# Substitutions in a minibinder against a PqqD family protein

The target, a PqqD family protein from Bacteroidota: MDFKIIFLPVGYDIKDVNNDNTDINVVLPNNKVYFGTLFTQKNIQVLMEKDEQIFFWSTDMVIVKDLSKSTIHKAIQELFDTNYLTHAFSEIGNISEVFAMYKSFEAVPYIDLSIV

The starting binder, an 88-residue minibinder: MKITKEEVEEKLLELKELIESANPPNFKEDHKRAYKGLKKLFEEVEESDIPEEDKEEFYNDIHAMKPQVLHKMKKITGSEEEAEELLQ

Backbone model:
């Protein structure tokens, strides 16, 4: 198993997969936690128009086709497979430091996003 | 009044939205408010009558959201020390 994806808080659901953004944690078997932000193109446009921005930025941003769970899983899998994940996202700590309940990668609940 | 499970869930979503919507010009202030809100919510959960199993899940969420806020503040300030001071 290459990675596990965590959305916070538990039970969080994306309201509009074509127009939203979300923070994401990706945990690796070496017990590192990586942080990134996922945005749809439409959401970036909406946010820029709301504040009349001439540029847009966010921390550790990856732009995705949509925020469906299958698209998110495929994007993270491709970033992992190409060794770009640790460059696109930032390490924010070890699993046991970031989470109160999880001591290691094995303890993190796995949710198969490919079937949801 | 002691906070209910449903109120904790609602506050967590409000804090998540505050953190995720934070962009200029209010980026620093929104993250400071979010971090302070996370600390306060932790205390409210501790003092509540919520079943211990549910408290543990809330503690896990709150604990994990703090490093996200700290990381974003480090990125915008360029300084771990400044980020920690702003979130004190």
């Amino acid at each position: 198993m290459d990675f596990k994806i965590i959305f916070l808080p538990v039970g969080y659901d994306i309201k509009d997969v074509n127009n939203d953004n979300t923070d994401i944690n990706v945990v690796l078997p070496n017990n590192k936690v990586y942080f990134g932000t996922l945005f749809t193109q439409k959401n970036i446009q909406v946010l820029m128009e709301k504040d009349e921005q001439i540029f847009f930025w966010s921390t550790d941003m990856v732009i995705v086709k949509d925020l469906s769970k299958s698209t998110i899983h495929k994007a993270i899998q491709e970033l992992f497979d190409t060794n770009y994940l640790t460059h696109a996202f930032s390490e924010i700590g070890n699993i046991s430091e970031v989470f109160a309940m999880y001591k290691s990668f094995e303890a993190v609940p796995y949710i198969d996003l490919s079937i949801v | 009044m002691k906070i209910t499970k449903e109120e904790v869930e609602e506050k967590l979503l409000e804090l998540k939205e505050l953190i995720e919507s934070a962009n200029p010009p209010n980026f620093k202030e929104d993250h400071k408010r979010a971090y302070k809100g996370l600390k306060k919510l932790f205390e409210e959960v501790e003092e509540s009558d919520i079943p211990e199993e549910d408290k543990e899940e809330f503690y896990n969420d709150i604990h994990a959201m703090k490093p996200q806020v700290l990381h974003k503040m480090k990125k915008i300030t360029g300084s771990e020390e400044e980020a920690e001071e702003l979130l004190q």

The binder's third helix lay across a largely nonpolar site that included target Leu8, Pro9, Phe35, Ile92, Val98 and Phe99, with polar contacts to target Asp23, Asn25 and Asp60. Its first helix also met target Pro9, and the following loop reached target Trp57.

All structures and binding effects here were predicted computationally, and none was measured. Each candidate was made from the best design so far, called the parent, and compared with it. Substituted positions always belong to the binder.

## Asparagine at 56

Asparagine in place of Glu56 was expected to leave affinity intact. Both side chains, on the third helix, only grazed target Met101, so the charge probably mattered little. The parent was kept.

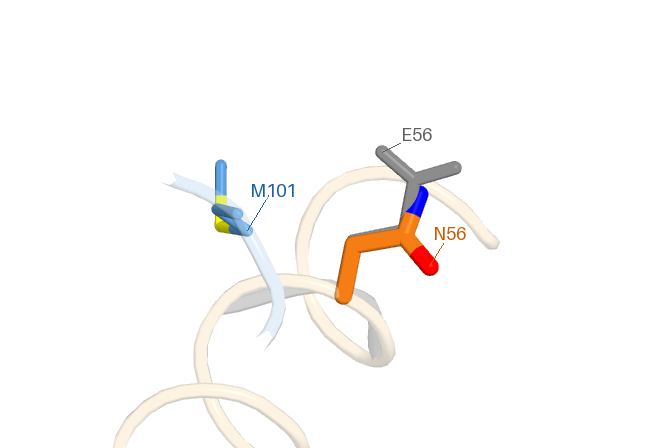
Asparagine in place of Glu56 near target Met101, with the old side chain gray, the new one orange and target residues blue. In every panel, a dashed line is a polar contact in that particular model; a bond that most other predictions lack is treated as absent in the text.

## Valine at 65, lysine at 71

Valine in place of Met65 was examined with lysine in place of His71. Predicted binding was greatly diminished, and the pair was dropped. Met65 had rested on target Leu8, while His71 had lain against target Phe35 and Ile92 and hydrogen-bonded to target Asp60. The candidate could not be placed reliably, so shortening one side chain and losing the other's ring remained only possible causes.

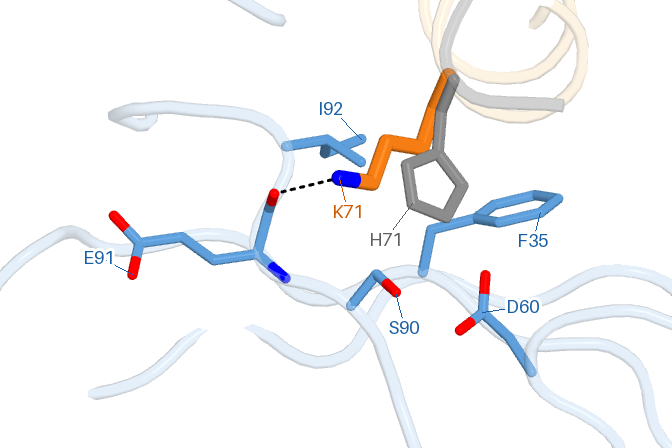
Lysine in place of His71, with target Phe35, Asp60 and Ile92.

## Asparagine at 61, leucine at 68

The change was asparagine in place of Asp61 and leucine in place of Gln68, and the modelled hold on the target was looser. Asn61 kept a hydrogen bond to the backbone of target Val10 but no longer packed against that residue. Leu68 still touched target Phe35 but, lacking an amide, could not bond to target Asn25. Either loss could have mattered, and neither substitution was kept.

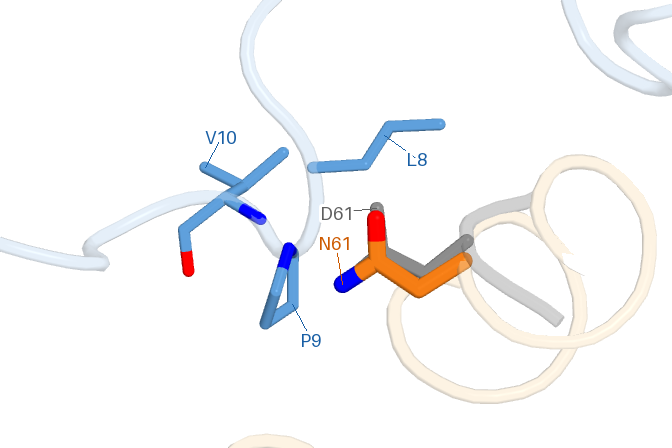
Asparagine in place of Asp61, with target Leu8, Pro9 and Val10.

## Tyrosine at 12, glutamate at 72

Carrying tyrosine in place of Leu12 and glutamate in place of Lys72, the candidate was predicted to bind far more weakly, and was discarded. No dependable pose emerged. Lys72 had formed a salt bridge with target Asp23, which glutamate would probably repel, but tyrosine might also have crowded target Pro9, where Leu12 had sat.

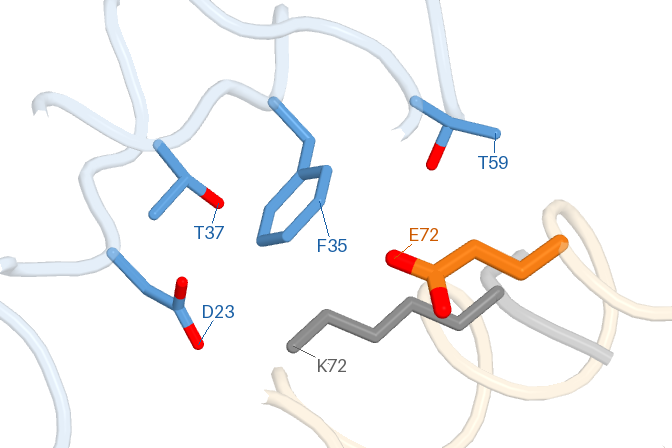
Glutamate in place of Lys72, with target Asp23, Phe35, Thr37 and Thr59.

## Arginine at 72 and 75

With arginine in place of both Lys72 and Lys75, computed affinity went down. The salt bridges to target Asp23 and Asp60 survived, and the arginines added hydrogen bonds to target Thr37 and Ser90, respectively. Binder Pro67 left target Val98, but the contacts offered no clear explanation. The lysines stayed.

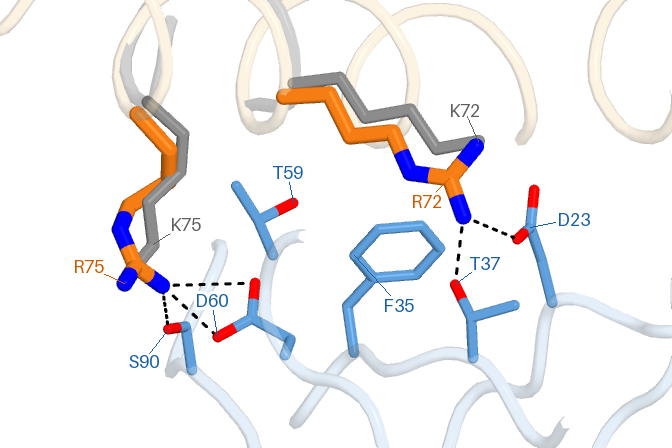
Arginine in place of Lys72 and Lys75, with target Asp23, Thr37, Asp60 and Ser90.

## Tyrosine at 71, asparagine at 75

Swapping in tyrosine in place of His71 and asparagine in place of Lys75 left a much weaker predicted binder, which was set aside. Tyr71 kept the ring packing but hydrogen-bonded to target Ser90 instead of Asp60, while Asn75 reduced a salt bridge with that aspartate to a neutral hydrogen bond. Together they may have left the target's carboxylate poorly partnered.

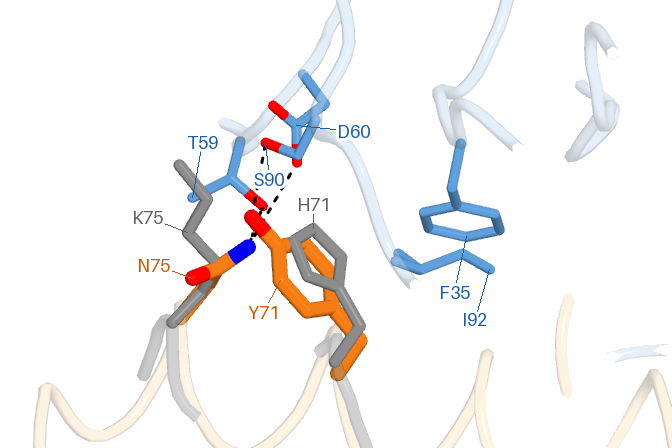
Tyrosine in place of His71 and asparagine in place of Lys75, with target Phe35, Asp60 and Ser90.

## Glutamine at 20, isoleucine at 60

Glutamine in place of Glu20, with isoleucine in place of Asn60, was expected to lower affinity. In the loop, Gln20 removed a negative charge near target Asp23 and bonded to target Asp20 and Asn21. On the third helix, Ile60 gave up hydrogen bonds to the backbone of target Ala100 and Met101, plus packing on target Phe99. Losing the amide may have outweighed any electrostatic relief, though the effects were not separated. The parent stood.

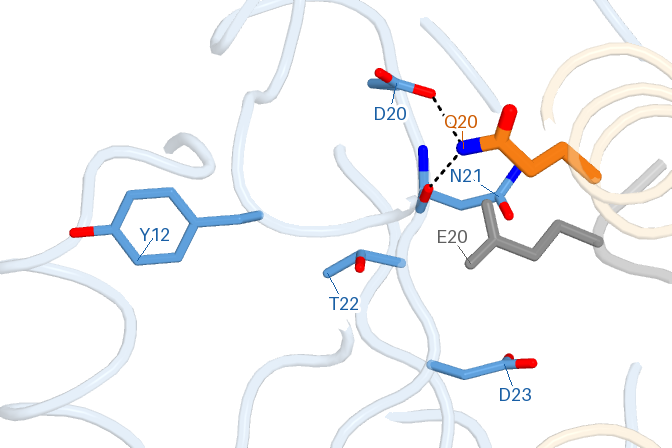
Glutamine in place of Glu20, with target Asp20, Asn21 and Asp23.

## Aspartate at 12, phenylalanine at 23

Aspartate in place of Leu12 was examined with phenylalanine in place of Asn23. Modelled binding was diminished, and the pose shifted. Short, charged Asp12 lost the nonpolar contact with target Pro9. Phe23 lay against target Asp23, an unpromising partner for an aromatic ring, whereas Asn23 had brushed target Leu47. The shift obscured their separate roles, and the pair was dropped.

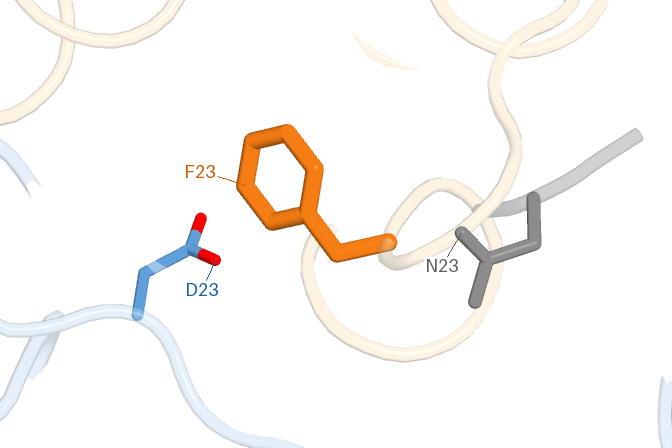
Phenylalanine in place of Asn23 near target Asp23, with the old binder laid onto the new pose.

## Phenylalanine at 71

The change was phenylalanine in place of His71, and the predicted hold was looser. The new ring still met target Phe35 and Ile92, and also target Ser90, but could not hydrogen-bond to target Asp60. This lone substitution suggested that the position needed a donor as well as a ring. Histidine was retained.

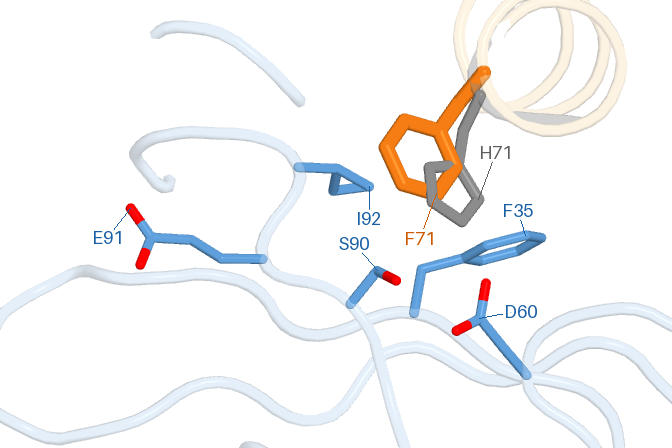
Phenylalanine in place of His71, with target Phe35, Asp60, Ser90 and Ile92.

## Glutamate at 12, asparagine at 68

Carrying glutamate in place of Leu12 and asparagine in place of Gln68, the candidate was predicted to bind much like the parent. Glu12 still reached target Pro9, presumably through its methylene groups. Asn68 preserved the hydrogen bond to target Asn25 and the contact with target Phe35. Opposing effects could not be excluded, and the parent remained.

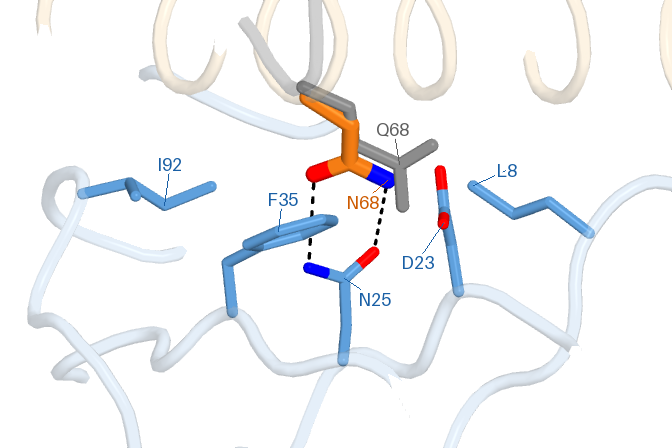
Asparagine in place of Gln68, with target Asn25 and Phe35.

## Asparagine at 68

With asparagine in place of Gln68 alone, computed affinity went up, and this candidate became the parent. The partners were still target Asn25 and Phe35, while binder Lys72 newly touched target Thr59. A shorter amide may make the same bond with less flexibility to lose, although the contacts did not settle this. The comparison also implied that Glu12 had cancelled the benefit in the previous candidate.

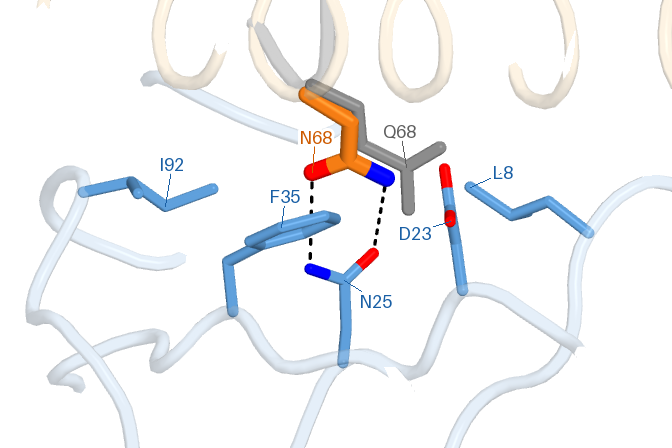
Asparagine in place of Gln68, with target Leu8, Asn25 and Phe35.

## Methionine at 25

Swapping in methionine in place of Pro25 left an equally good binder in the model. The longer loop side chain settled against target Gln53, which proline had scarcely reached, but nonpolar contact with a polar residue probably offered little. It was not adopted.

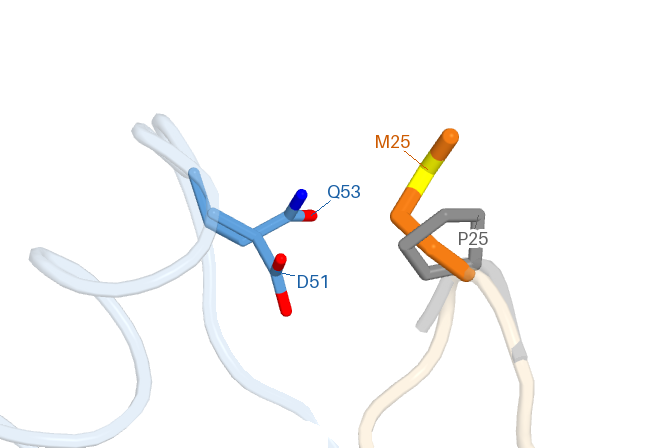
Methionine in place of Pro25, with target Asp51 and Gln53.

## Phenylalanine at 23, lysine at 63

Phenylalanine in place of Asn23, with lysine in place of His63, was expected to raise affinity, and both were carried forward. Where asparagine had only skimmed the surface, Phe23 nestled against target Phe39, Leu47, Phe56 and Ser58, a mostly hydrophobic patch suited to a ring. Lys63 made no lasting contact, giving up histidine's bond to the backbone of target Glu97 and its packing on target Phe99 and Ala100. Burial of the ring was a plausible but unisolated cause; alongside Asp12, it had not sat in this patch.

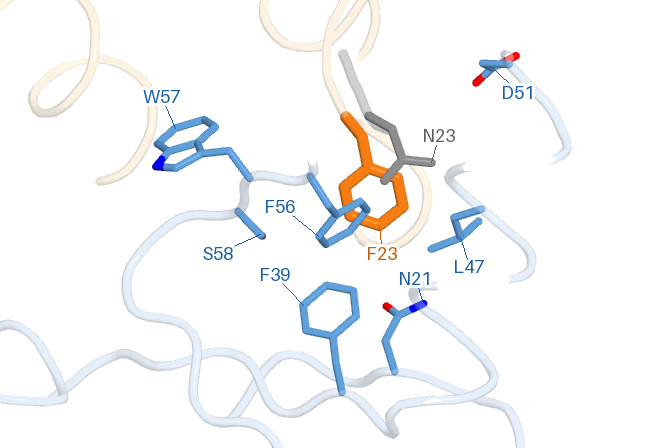
Phenylalanine in place of Asn23, with target Phe39, Leu47, Phe56 and Ser58.

## Histidine at 24, lysine at 67

Histidine in place of Pro24 was examined with lysine in place of Pro67. Predicted binding was enhanced, making this the parent. His24 left target Trp57 and only brushed target Asp51 and Gln53, while Lys67 kept the contact with target Val98. Binder Phe23 now lay on target Phe55 and Trp57, and binder Lys63 bonded to the backbone of target Ser96. Removing prolines may have freed the loop and regularized the third helix, but neither substitution could be credited alone.

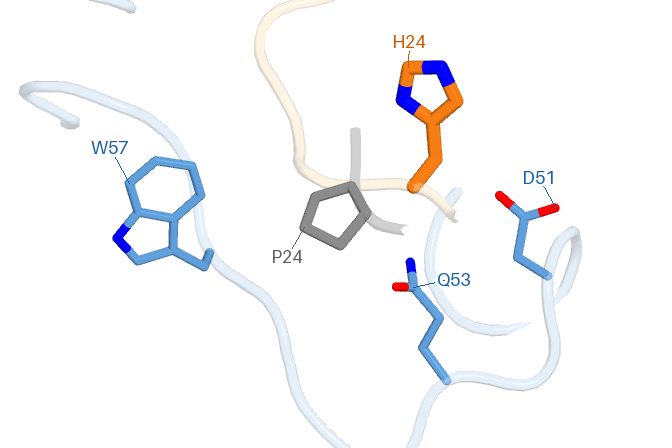
Histidine in place of Pro24, with target Asp51, Gln53 and Trp57.

## Arginine at 25, leucine at 64

The change was arginine in place of Pro25 and leucine in place of Ala64, and the computed hold was looser. Arg25 lost proline's packing on target Asp51 and formed no salt bridge. Leu64 added target Asn25 and Val98 to alanine's packing partners, target Leu8 and Phe99, but binder Lys63 lost its bond to target Ser96. Leucine may have been too bulky for this close approach, though arginine could share the blame. Both were discarded.

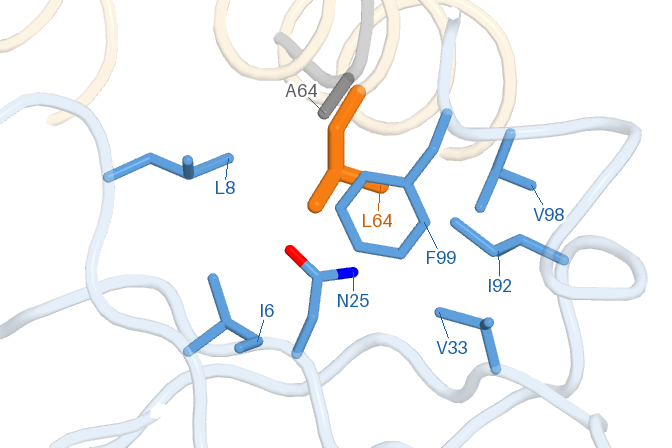
Leucine in place of Ala64, with target Leu8, Asn25, Val98 and Phe99.

## Alanine at 8, arginine at 23

Carrying alanine in place of Val8 and arginine in place of Phe23, the candidate was predicted to match the parent, which was kept. Position 8, on the first helix, had no persistent target contact either way. Arg23 abandoned target Phe55 and Trp57 and approached the like charge of target Lys50. The contacts did not explain this tolerance, which cautioned against treating Phe23 as essential.

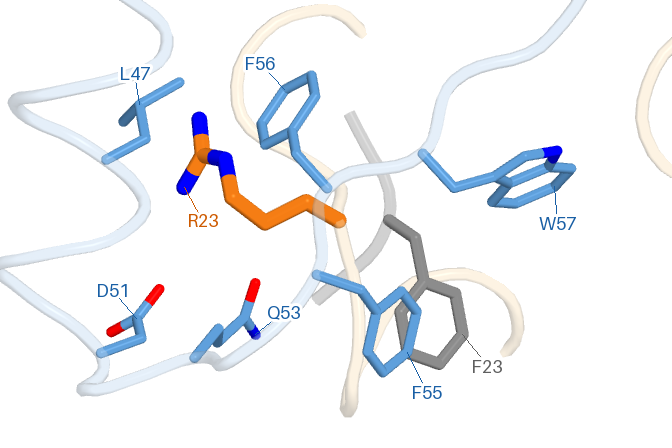
Arginine in place of Phe23, with target Phe55, Phe56 and Trp57.

## Phenylalanine at 65, leucine at 72

With phenylalanine in place of Met65 and leucine in place of Lys72, modelled affinity stayed about level. Phe65 covered target Leu8 and Pro9 as methionine had. Leu72 kept target Phe35 but lost target Thr59 and the salt bridge with target Asp23. That bridge therefore seemed dispensable, unless Phe65 compensated. The parent was unchanged.

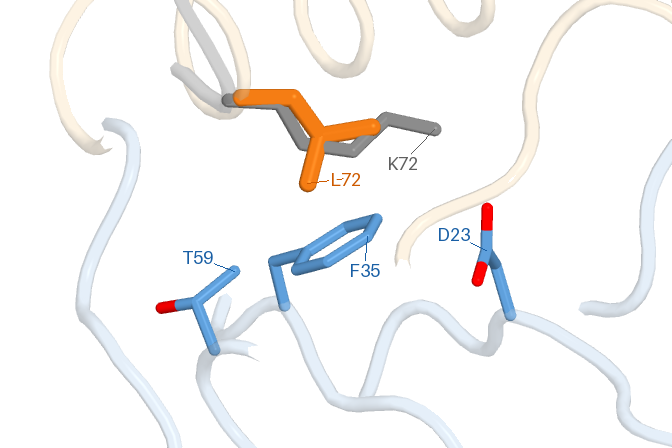
Leucine in place of Lys72, with target Asp23, Phe35 and Thr59.

## Phenylalanine at 59, isoleucine at 63

Swapping in phenylalanine in place of Tyr59 and isoleucine in place of Lys63 left predicted binding about as strong, and neither was adopted. Both rings at 59 merely grazed target Ala100. Ile63 lost the bond to target Ser96 and most of lysine's packing along target Val98 to Ala100, suggesting that these contacts contributed little.

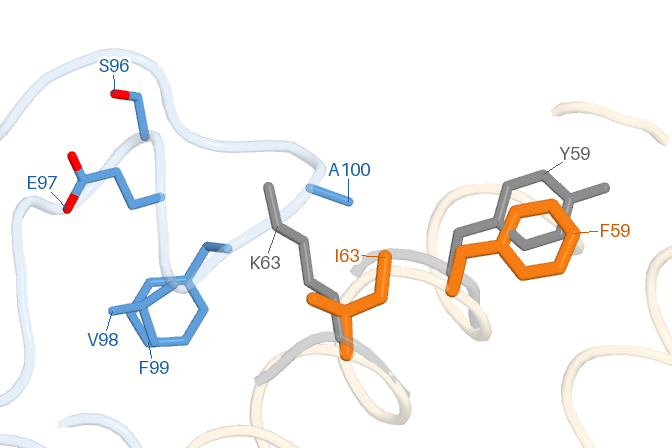
Isoleucine in place of Lys63 and phenylalanine in place of Tyr59, with target Ser96, Val98 and Ala100.

## Leucine at 63, tryptophan at 71

Leucine in place of Lys63, with tryptophan in place of His71, was expected to leave affinity intact. Leu63, like isoleucine, made only glancing contact. Trp71 lay on target Phe35, Ser90 and Ile92 and hydrogen-bonded to target Asp60 and Ser90. Its ring NH may explain why it was tolerated, since phenylalanine and tyrosine had both lost the Asp60 bond. The parent was retained.

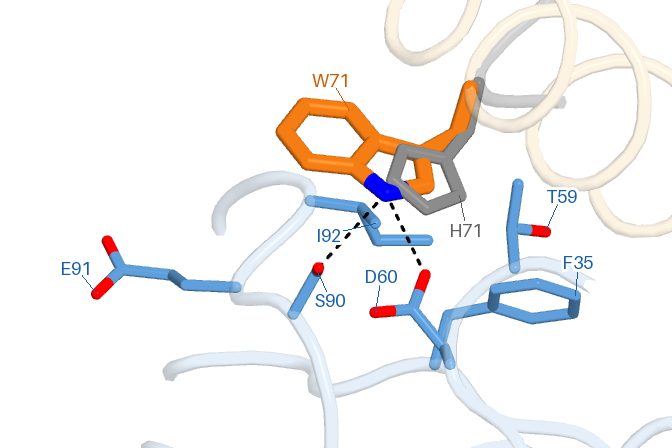
Tryptophan in place of His71, with target Phe35, Asp60, Ser90 and Ile92.

## The resulting design

The best design came from the candidate that introduced His24 and Lys67, and it also carried Phe23, Lys63 and Asn68. It was predicted to bind far better than the starting binder, with a confidently modelled interface.

Its sequence: MKITKEEVEEKLLELKELIESAFHPNFKEDHKRAYKGLKKLFEEVEESDIPEEDKEEFYNDIKAMKKNVLHKMKKITGSEEEAEELLQ

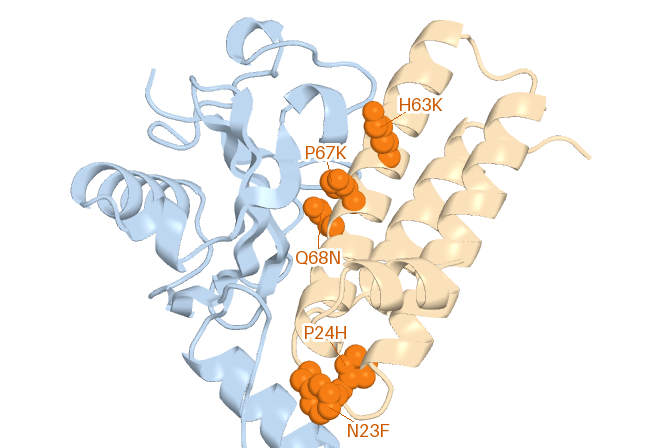
The final complex, with the target pale blue, the binder pale orange and side chains that differ from the start as orange spheres.

## What this target wants from a binder

The predictions favored an interface carried by the binder's third helix. The clearest preferences were a short amide at 68, facing target Asn25, and a ring at 71 that could donate a hydrogen bond to target Asp60. Paired substitutions gave softer support for Asn60 against the target backbone, Asp61 near target Pro9, a small residue at 64 and Lys75 beside target Asp60. They also favored sizeable nonpolar side chains at 12 and 65, over target Pro9 and Leu8, and replacing the prolines at 24 and 67 together.

Phe23 suited the target's aromatic patch but appeared replaceable, and positions 56, 59 and 63 seemed permissive. The predictions argued against acidic residues at 12 or 72, against losing the bonds to target Asn25 and Asp60, and against assuming that extra contacts mean tighter binding.